Designing a nanobody against the Mundticin KS immunity protein

The surface this nanobody covers on the Streptococcus Mundticin KS immunity protein is mostly helical, with adjoining loops, and mixes charged, polar and nonpolar side chains. Every structure and outcome below is a model's prediction, plausible but untested by experiment.

Target sequence: MVFWGKRRDEALIIIDDLLATLDNNVKINPLRQLLQSYHEELKNSGTSTPYILSRLNVDLSTVLVENAIHPTREQSAKLKELRALQNIRIL

Starting nanobody: QVQLQESGGGLVQAGGSLRLSCAASGRTDSITNMGWFRQAPGKEREFVAAIRLSRGSTNYADSVKGRFTISRDNAKNTVYLQMNSLKPEDTAVYYCAAKTDESSYLSYKYWGQGTQVTVSS

The two are predicted to dock like this:
């Protein structure tokens, strides 16, 4: 069973890793702003990380499509890791 | 407020190695991440590698993973890019970049002038 604090910390690390790969391209700004906003929410939240990550997952899909953003292979792998955190079952 | 100076570029044969350096000066205590980007003629600039200075954690582009290593010397405010098993497709101008803890710290605000790396067959 994954403790909620650890899942939050893993999400923050993955988001930091993604942000480290982003250039200053104006086309990428919506993705950067989304990731920054969720990073802040996760840092300051006392609420359940899975609910925050569920919203992030939906918003990521929207931002990528609406802005025609094509993640690199590395970025796609990180996004998949982030997505997987919301699906960790509590046993 | 941050100045970056790359060095170590040059001409090298395929399969060879090269080590790039990026020395930071100015408000170096505000730097959170340093990284390398590269741009080949006629192509968009692409991410190569980055390091988070506080923790030493690293990120690599898939195309260089296992061949390139980013490292830091915090005492010298310098990051290095060790490039091994170089290929002709690694030919590019390599730029050092830095993020800071200011309001725009999530974007790379400071850039060096670039150093040319040319890999011949």
């Amino acid at each position: 069973m994954v403790f909620w604090g650890k899942r939050r910390d893993e999400a923050l690390i993955i988001i930091d890793d993604l942000l480290a790969t982003l250039d200053n391209n104006v086309k990428i700004n919506p993705l950067r702003q989304l990731l920054q906003s969720y990073h802040e929410e996760l840092k300051n939240s006392g609420t359940s990380t899975p609910y925050i990550l569920s919203r992030l997952n939906v918003d990521l899909s929207t931002v990528l499509v609406e802005n025609a953003i094509h993640p690199t292979r590395e970025q796609s792998a990180k996004l998949k890791e982030l997505r997987a955190l919301q699906n960790i079952r509590i046993l | 407020q941050v100045q970056l100076q790359e060095s170590g570029g040059g001409l090298v044969q395929a399969g060879g190695s090269l080590r790039l350096s990026c020395a930071a000066s100015g408000r170096t205590d505000s730097i959170t991440n340093m990284g390398w980007f590269r741009q080949a003629p006629g192509k968009e600039r692409e991410f190569v590698a980055a390091i988070r200075l506080s923790r030493g954690s690293t990120n690599y582009a898939d195309s260089v993973k296992g061949r390139f290593t980013i490292s830091r010397d915090n005492a010298k405010n310098t990051v290095y890019l060790q490039m091994n098993s170089l290929k002709p497709e690694d030919t590019a101008v390599y730029y050092c970049a830095a993020k800071t803890d200011e309001s725009s710290y999530l974007s790379y605000k400071y850039w060096g002038q670039g150093t040319q790396v040319t890999v011949s067959s």

Numbering runs sequentially along each chain, without an antibody scheme. Substitutions are always in the binder, whose binding loops are CDR1, CDR2 and CDR3. Each variant is built on and compared with the reference, the best design so far. The first reference is the starting nanobody, which cannot be placed confidently on the target.

1. How would N59T+L106F, in CDR2 and CDR3 at positions with no reliable contacts, change engagement with the target? It is predicted to weaken engagement, so the start remains the reference. The variant's placement is also uncertain, leaving no structural explanation.

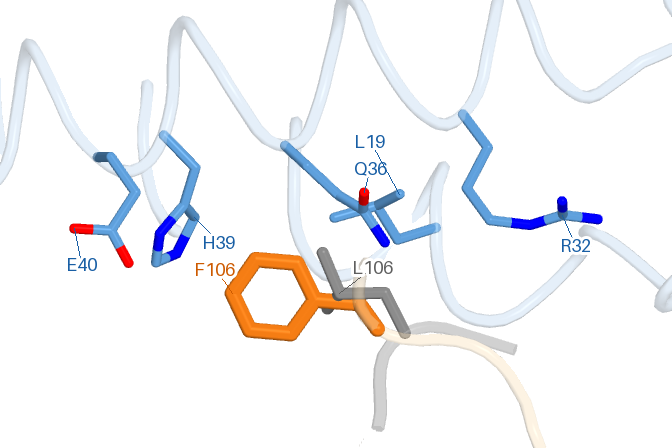
L106F is shown with target L19, R32, Q36, H39 and E40, with the old side chain gray, the new one orange and target residues blue. Dashes in these pictures mark polar contacts in a single prediction; the text goes by what most predictions agree on, which may be fewer bonds.

2. Is N59S+S103D+L106V, again at CDR2 and CDR3 positions without known partners, favourable for binding? No, it is predicted to be unfavourable and is dropped. It shortens two side chains and adds a negative charge, but without a dependable pose none of these can be blamed.

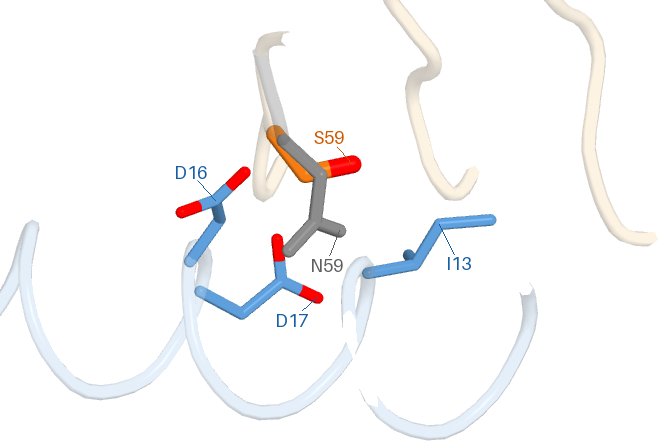
N59S is shown with target I13, D16 and D17, the old binder laid onto the new pose.

3. Does N59D+K99R+S107T, in the same unplaced loops, help, hurt or make no difference? It hurts predicted binding and is set aside. Arginine preserves the positive charge at 99 and aspartate adds a negative one at 59, but what they face remains unclear.

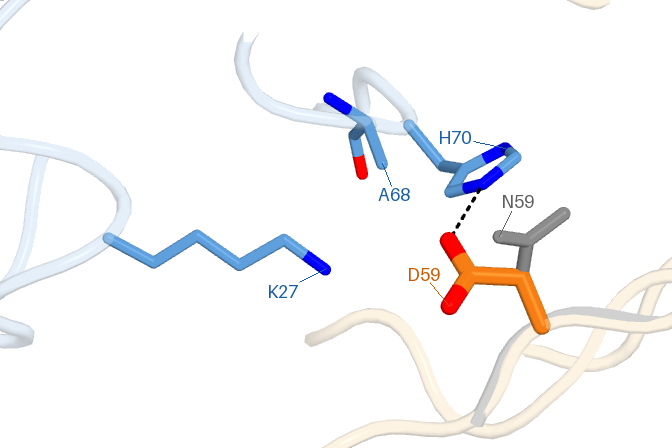
N59D is shown with target K27, A68 and H70, the old binder laid onto the new pose.

4. Up, down or flat: where does binding go with A50V+L106V+Y108T, at CDR2 and CDR3 positions lacking established contacts? Predicted binding goes down, and the reference stays. All the new side chains branch close to the backbone, which can restrict a loop, but the pose is too uncertain to show a cause.

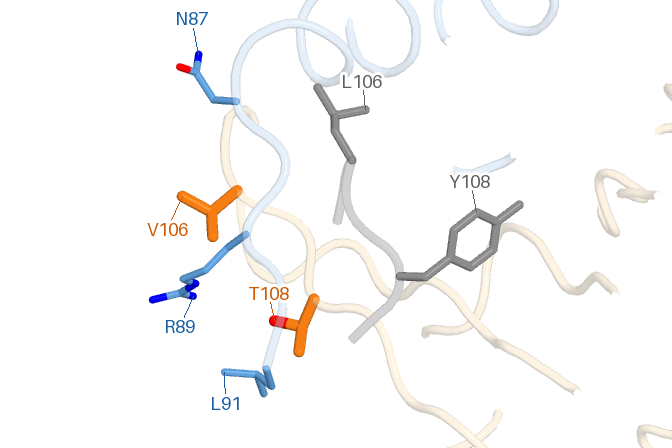
Y108T and L106V are shown with target N87, R89 and L91, the old binder laid onto the new pose.

5. How would N59L+K99P, replacing polar CDR2 and CDR3 residues whose partners are unknown, change the interaction? It would be expected to weaken it, and is discarded. Proline constrains the backbone, though this variant too lacks a placement that could explain its result.

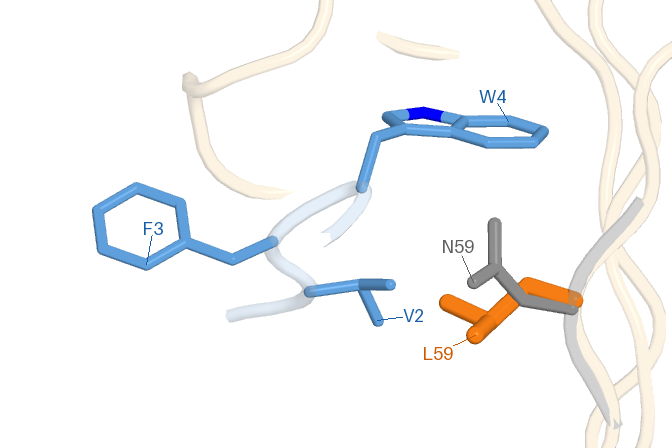
N59L is shown with target V2, F3 and W4, the old binder laid onto the new pose.

6. T32Y+K99L+S107L alters CDR1 and CDR3 residues with no defined contacts. Would you agree that it makes a better binder than the reference? Yes, it is predicted to bind better, and it becomes the reference. A credible pose emerges: Y32 rests against and hydrogen-bonds to target D16, L99 grazes target L19 and A20, and L107 lies against target R32. Leucine plausibly suits that nonpolar pair better than a charged lysine, although the substitutions cannot be credited separately.

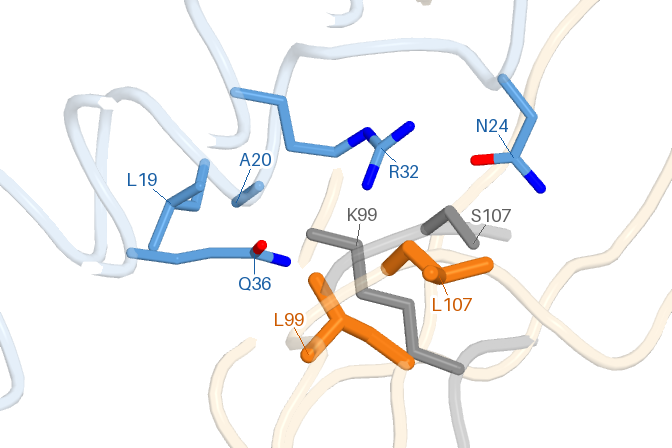
S107L and K99L are shown with target L19, A20, N24, R32 and Q36.

7. In CDR3, Y105 brushes target Q36, L106 nestles against target L19 and H39, and Y108 covers target A20 and hydrogen-bonds to its backbone. How would Y105F+L106I+Y108V change engagement? It greatly weakens predicted engagement and is rejected. The binder can no longer be placed reliably. Valine lacks the reach and hydroxyl of Y108, a likely cost, and the altered branching at 106 may add to it.

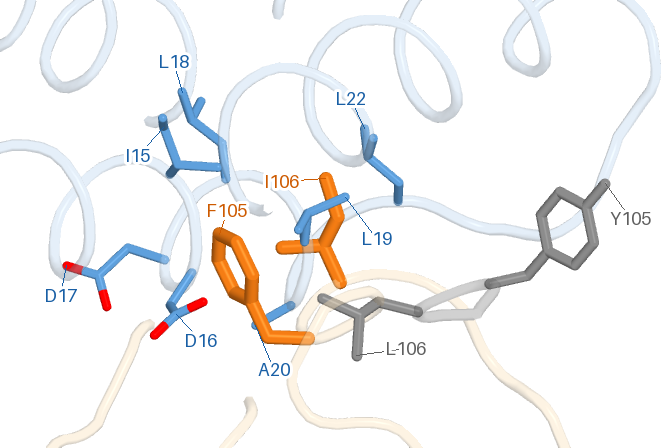
L106I and Y105F are shown on the earlier design's pose, with target residues including D16, L19 and A20.

8. Is N33H+Y105F+L107T favourable, given that N33 in CDR1 only skims target A20, Y105 skims target Q36 and L107 leans on target R32? Yes, the prediction is favourable, and all three are carried forward. H33 fits against target D16, D17 and A20, hydrogen-bonding to both aspartates and to the D16 backbone. F105 lies on target Q36 and E40, while T107 lightly meets target Q36. Binder R52 gains a salt bridge to target D17, though Y32 loses its hydrogen bond. Better pairing with the acidic patch probably contributes.

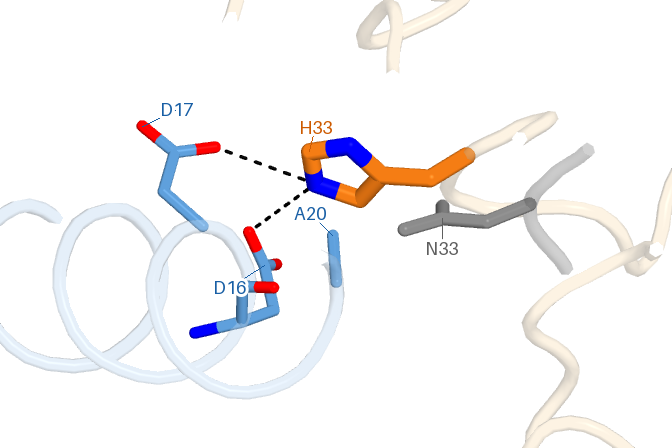
N33H is shown with target D16, D17 and A20.

9. Binder N59 rests on target T21, L99 on target L19 and A20, and L106 on target D16, L19 and H39. Does N59I+L99V+L106S help, hurt or do neither? It hurts modelled binding and is not kept. I59 reaches target D17, T21 and E74, but V99 loses steady contact, S106 retains only target L19, and H33 stops hydrogen-bonding to target D16. Shrinking the CDR3 leucines seems to cost more than the new contacts repay.

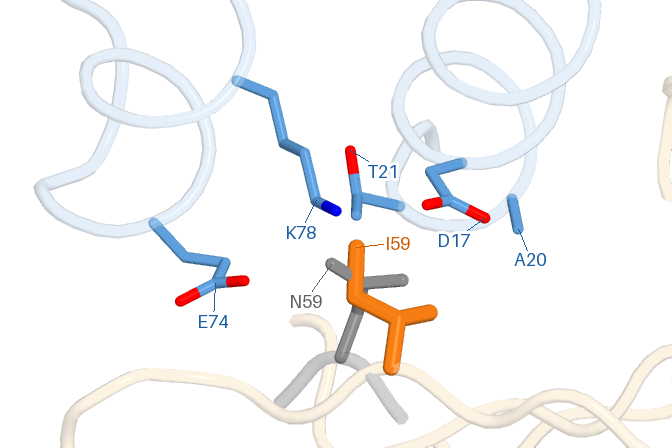
N59I is shown with target D17, A20, T21, E74 and K78.

10. Does binding go up, down or stay flat with L53W, at a CDR2 position that makes no lasting target contact? Predicted binding goes up, and W53 joins the reference. The tryptophan makes no lasting contact either, and H33 loses its hydrogen bond to the backbone of target D16. The gain belongs to this lone substitution, but the contacts do not explain it.

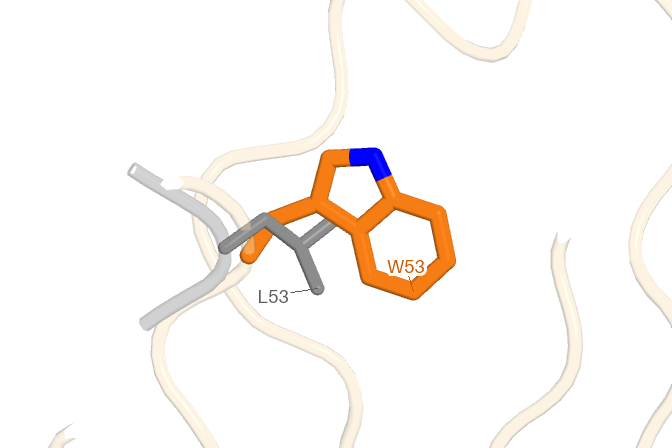
L53W is shown, with no target residue close enough to draw.

11. In CDR3, D101 forms a salt bridge with target K43, and F105 lies on target Q36 and E40. How would D101E+F105L change the interaction? It would be expected to strengthen it, and both are kept. The new residues hold the same partners, while T107 gains a hydrogen bond to target Q36. Binder F47 and R52 lose packing against target A20 and I13, respectively. A longer acid and a smaller hydrophobic group may let the loop settle more comfortably.

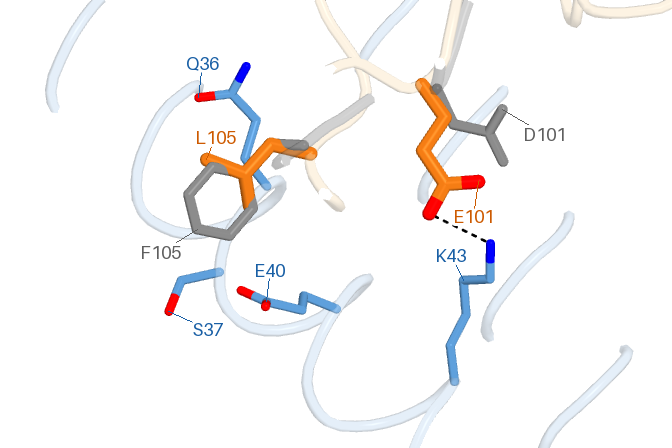
F105L and D101E are shown with target Q36, S37, E40 and K43.

12. Binder Y32 leans on target D16, R55 in CDR2 has no steady partner, and L105 meets target Q36 and E40. Would you agree that Y32T+R55S+L105F improves on the reference? No, it is predicted to bind worse and is dropped. T32 loses touch with the target, and F105 makes only a backbone hydrogen bond to target Q36. The salt bridges from R52 to target D16 and from E101 to target K43 disappear, suggesting a disturbance that spreads across the loops.

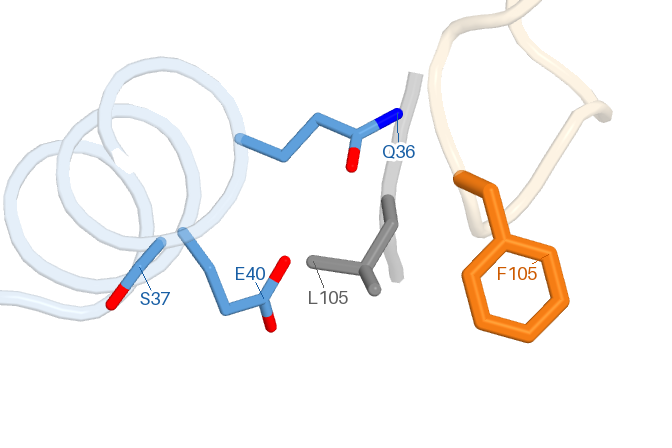
L105F is shown with target Q36, S37 and E40.

13. How would T100V+E102R+S103N, at CDR3 positions without persistent target contacts, change engagement? It leaves predicted engagement about the same, so the reference stands. The new residues also stay out of steady contact, though Y32 gains a hydrogen bond to target K43. This stretch probably tolerates even a charge reversal because it lies outside the interface.

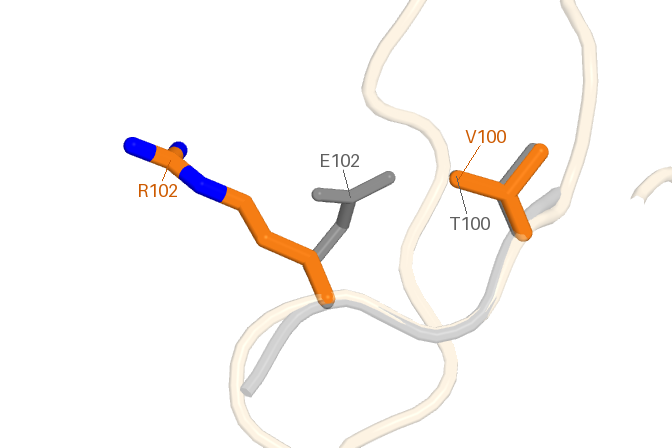
T100V and E102R are shown, with no target residue near enough to draw.

14. In CDR2, A50 sits against target A20 and T58 grazes target E74, while Y108 in CDR3 covers and hydrogen-bonds to target A20. Is A50D+T58V+Y108V favourable? No, it is predicted to be strongly unfavourable and is rejected. No trustworthy pose remains. Placing a charge against the target's alanine and removing the tyrosine are both plausible causes.

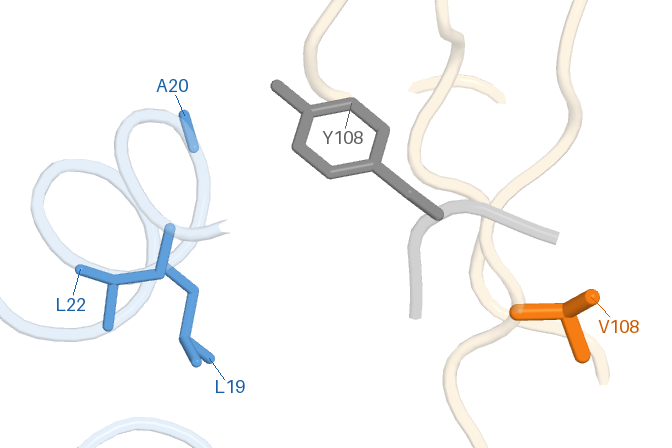
Y108V is shown on the earlier design's pose with target L19, A20 and L22.

15. Binder R52 forms salt bridges with target D16 and D17 and hydrogen-bonds to the backbone of target I13, while L99 and L106 share target L19. Does R52H+L99Y+L106I help, hurt or do neither? It hurts predicted binding severely, and the reference stays. H52 only brushes target D16, Y99 makes only glancing contacts, and I106 meets target L19 and Q36 but no longer D16 or H39. E101 also loses its salt bridge. Histidine, shorter and mostly uncharged, is probably a poor stand-in for arginine, though the leucine replacements may matter too.

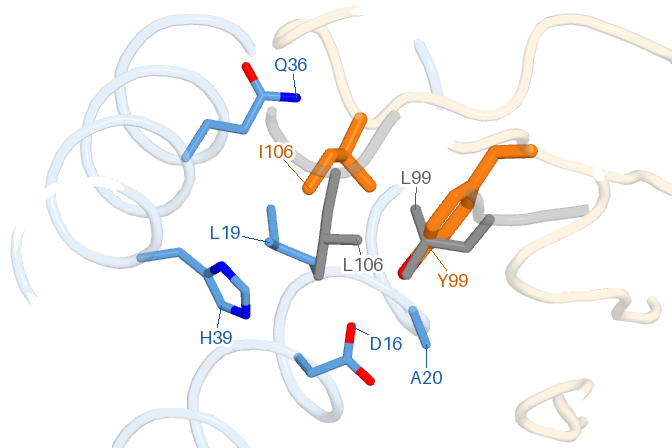
L106I and L99Y are shown with target D16, L19, A20, Q36 and H39.

16. Up, down or flat: what does R55S+S103N+L105F do, when R55 and S103 lack steady partners and L105 touches target Q36 and E40? Predicted binding is roughly flat, and the reference is retained. S55 and N103 remain unengaged, and F105 adds target S37 to the leucine's contacts. Gains such as W111 meeting target D23 may offset losses such as the T107 hydrogen bond. Variant 12 shares R55S+L105F, so this result points toward Y32T as its likely liability.

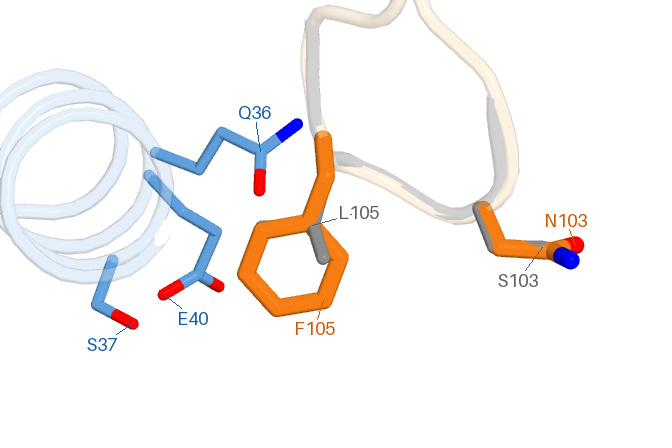
L105F and S103N are shown with target Q36, S37 and E40.

17. Binder L99 covers target L19 and A20, and L106 fits among target D16, L19 and H39. How would L99V+L106R change the interaction? It would be expected to weaken it greatly, and is discarded. The pose becomes uncertain, perhaps because shortening one leucine and replacing the other with a charged residue disrupts the nonpolar cover over target L19.

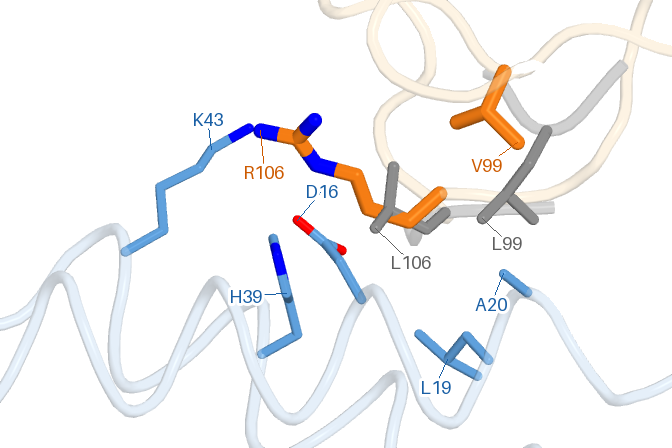
L106R and L99V are shown with target D16, L19, A20, H39 and K43.

18. L99I+L105G+L106R replaces the leucines around target L19 and the one on target Q36 and E40. Would you agree that it beats the reference? No, it is predicted to bind far worse and is not kept. I99 retains only target A20, and G105 offers just a backbone hydrogen bond to target Q36. R106 keeps the leucine's packing partners and forms a salt bridge with target D16, but sits near the positive target K43, whose bridge to binder E101 is lost. Repulsion and reduced packing likely outweigh the new charge pair.

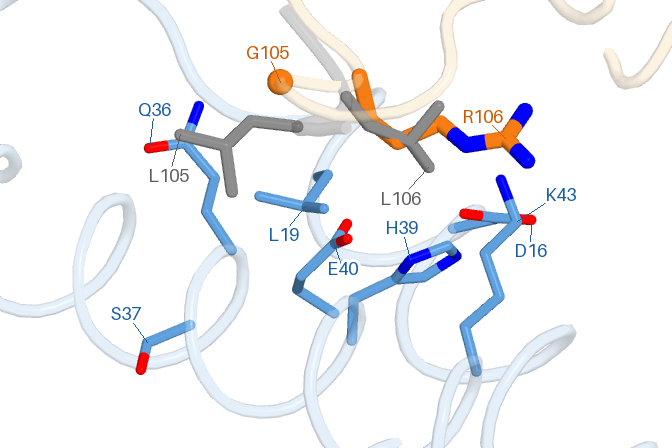
L106R and L105G are shown with target residues including D16, L19, Q36, H39 and K43.

The best design overall is variant 11, which carries T32Y+N33H+L53W+K99L+D101E+Y105L+S107T. It is predicted to bind far better than the start, with moderate confidence in its interface.

Final sequence: QVQLQESGGGLVQAGGSLRLSCAASGRTDSIYHMGWFRQAPGKEREFVAAIRWSRGSTNYADSVKGRFTISRDNAKNTVYLQMNSLKPEDTAVYYCAALTEESSLLTYKYWGQGTQVTVSS

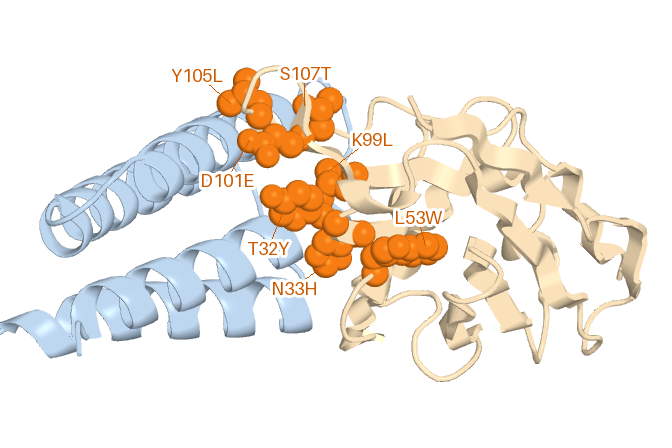
The whole final complex is shown with the target pale blue, the binder pale orange and side chains that differ from the start as orange spheres.

The predictions favour a binder that covers target L19 and A20 with uncharged side chains: leucines at 99 and 106, a small alanine at 50, and a tyrosine at 108 that can hydrogen-bond to the target backbone. Around this centre they favour complementary polar groups, with H33 and R52 pairing with target D16 and D17, Y32 alongside, and E101 pairing with target K43. Leucine or phenylalanine at 105 can lie across target Q36 and E40, while T107 hydrogen-bonds to target Q36. Tryptophan at 53 is favoured for reasons the contacts do not reveal.

The modelled interface also draws on the framework, where no substitutions are tested. F37 and F47 cover the target stretch from T21 to D23, and R45 and K65 form salt bridges with target D23 and E74, respectively.

The predictions argue against shrinking, reshaping or charging the leucines at 99 and 106, shortening Y32 or Y108, removing the charge of R52, or placing an acid at 50. These warnings come from combined substitutions, so each is less certain than the overall preference for a snug nonpolar centre bordered by matched charges.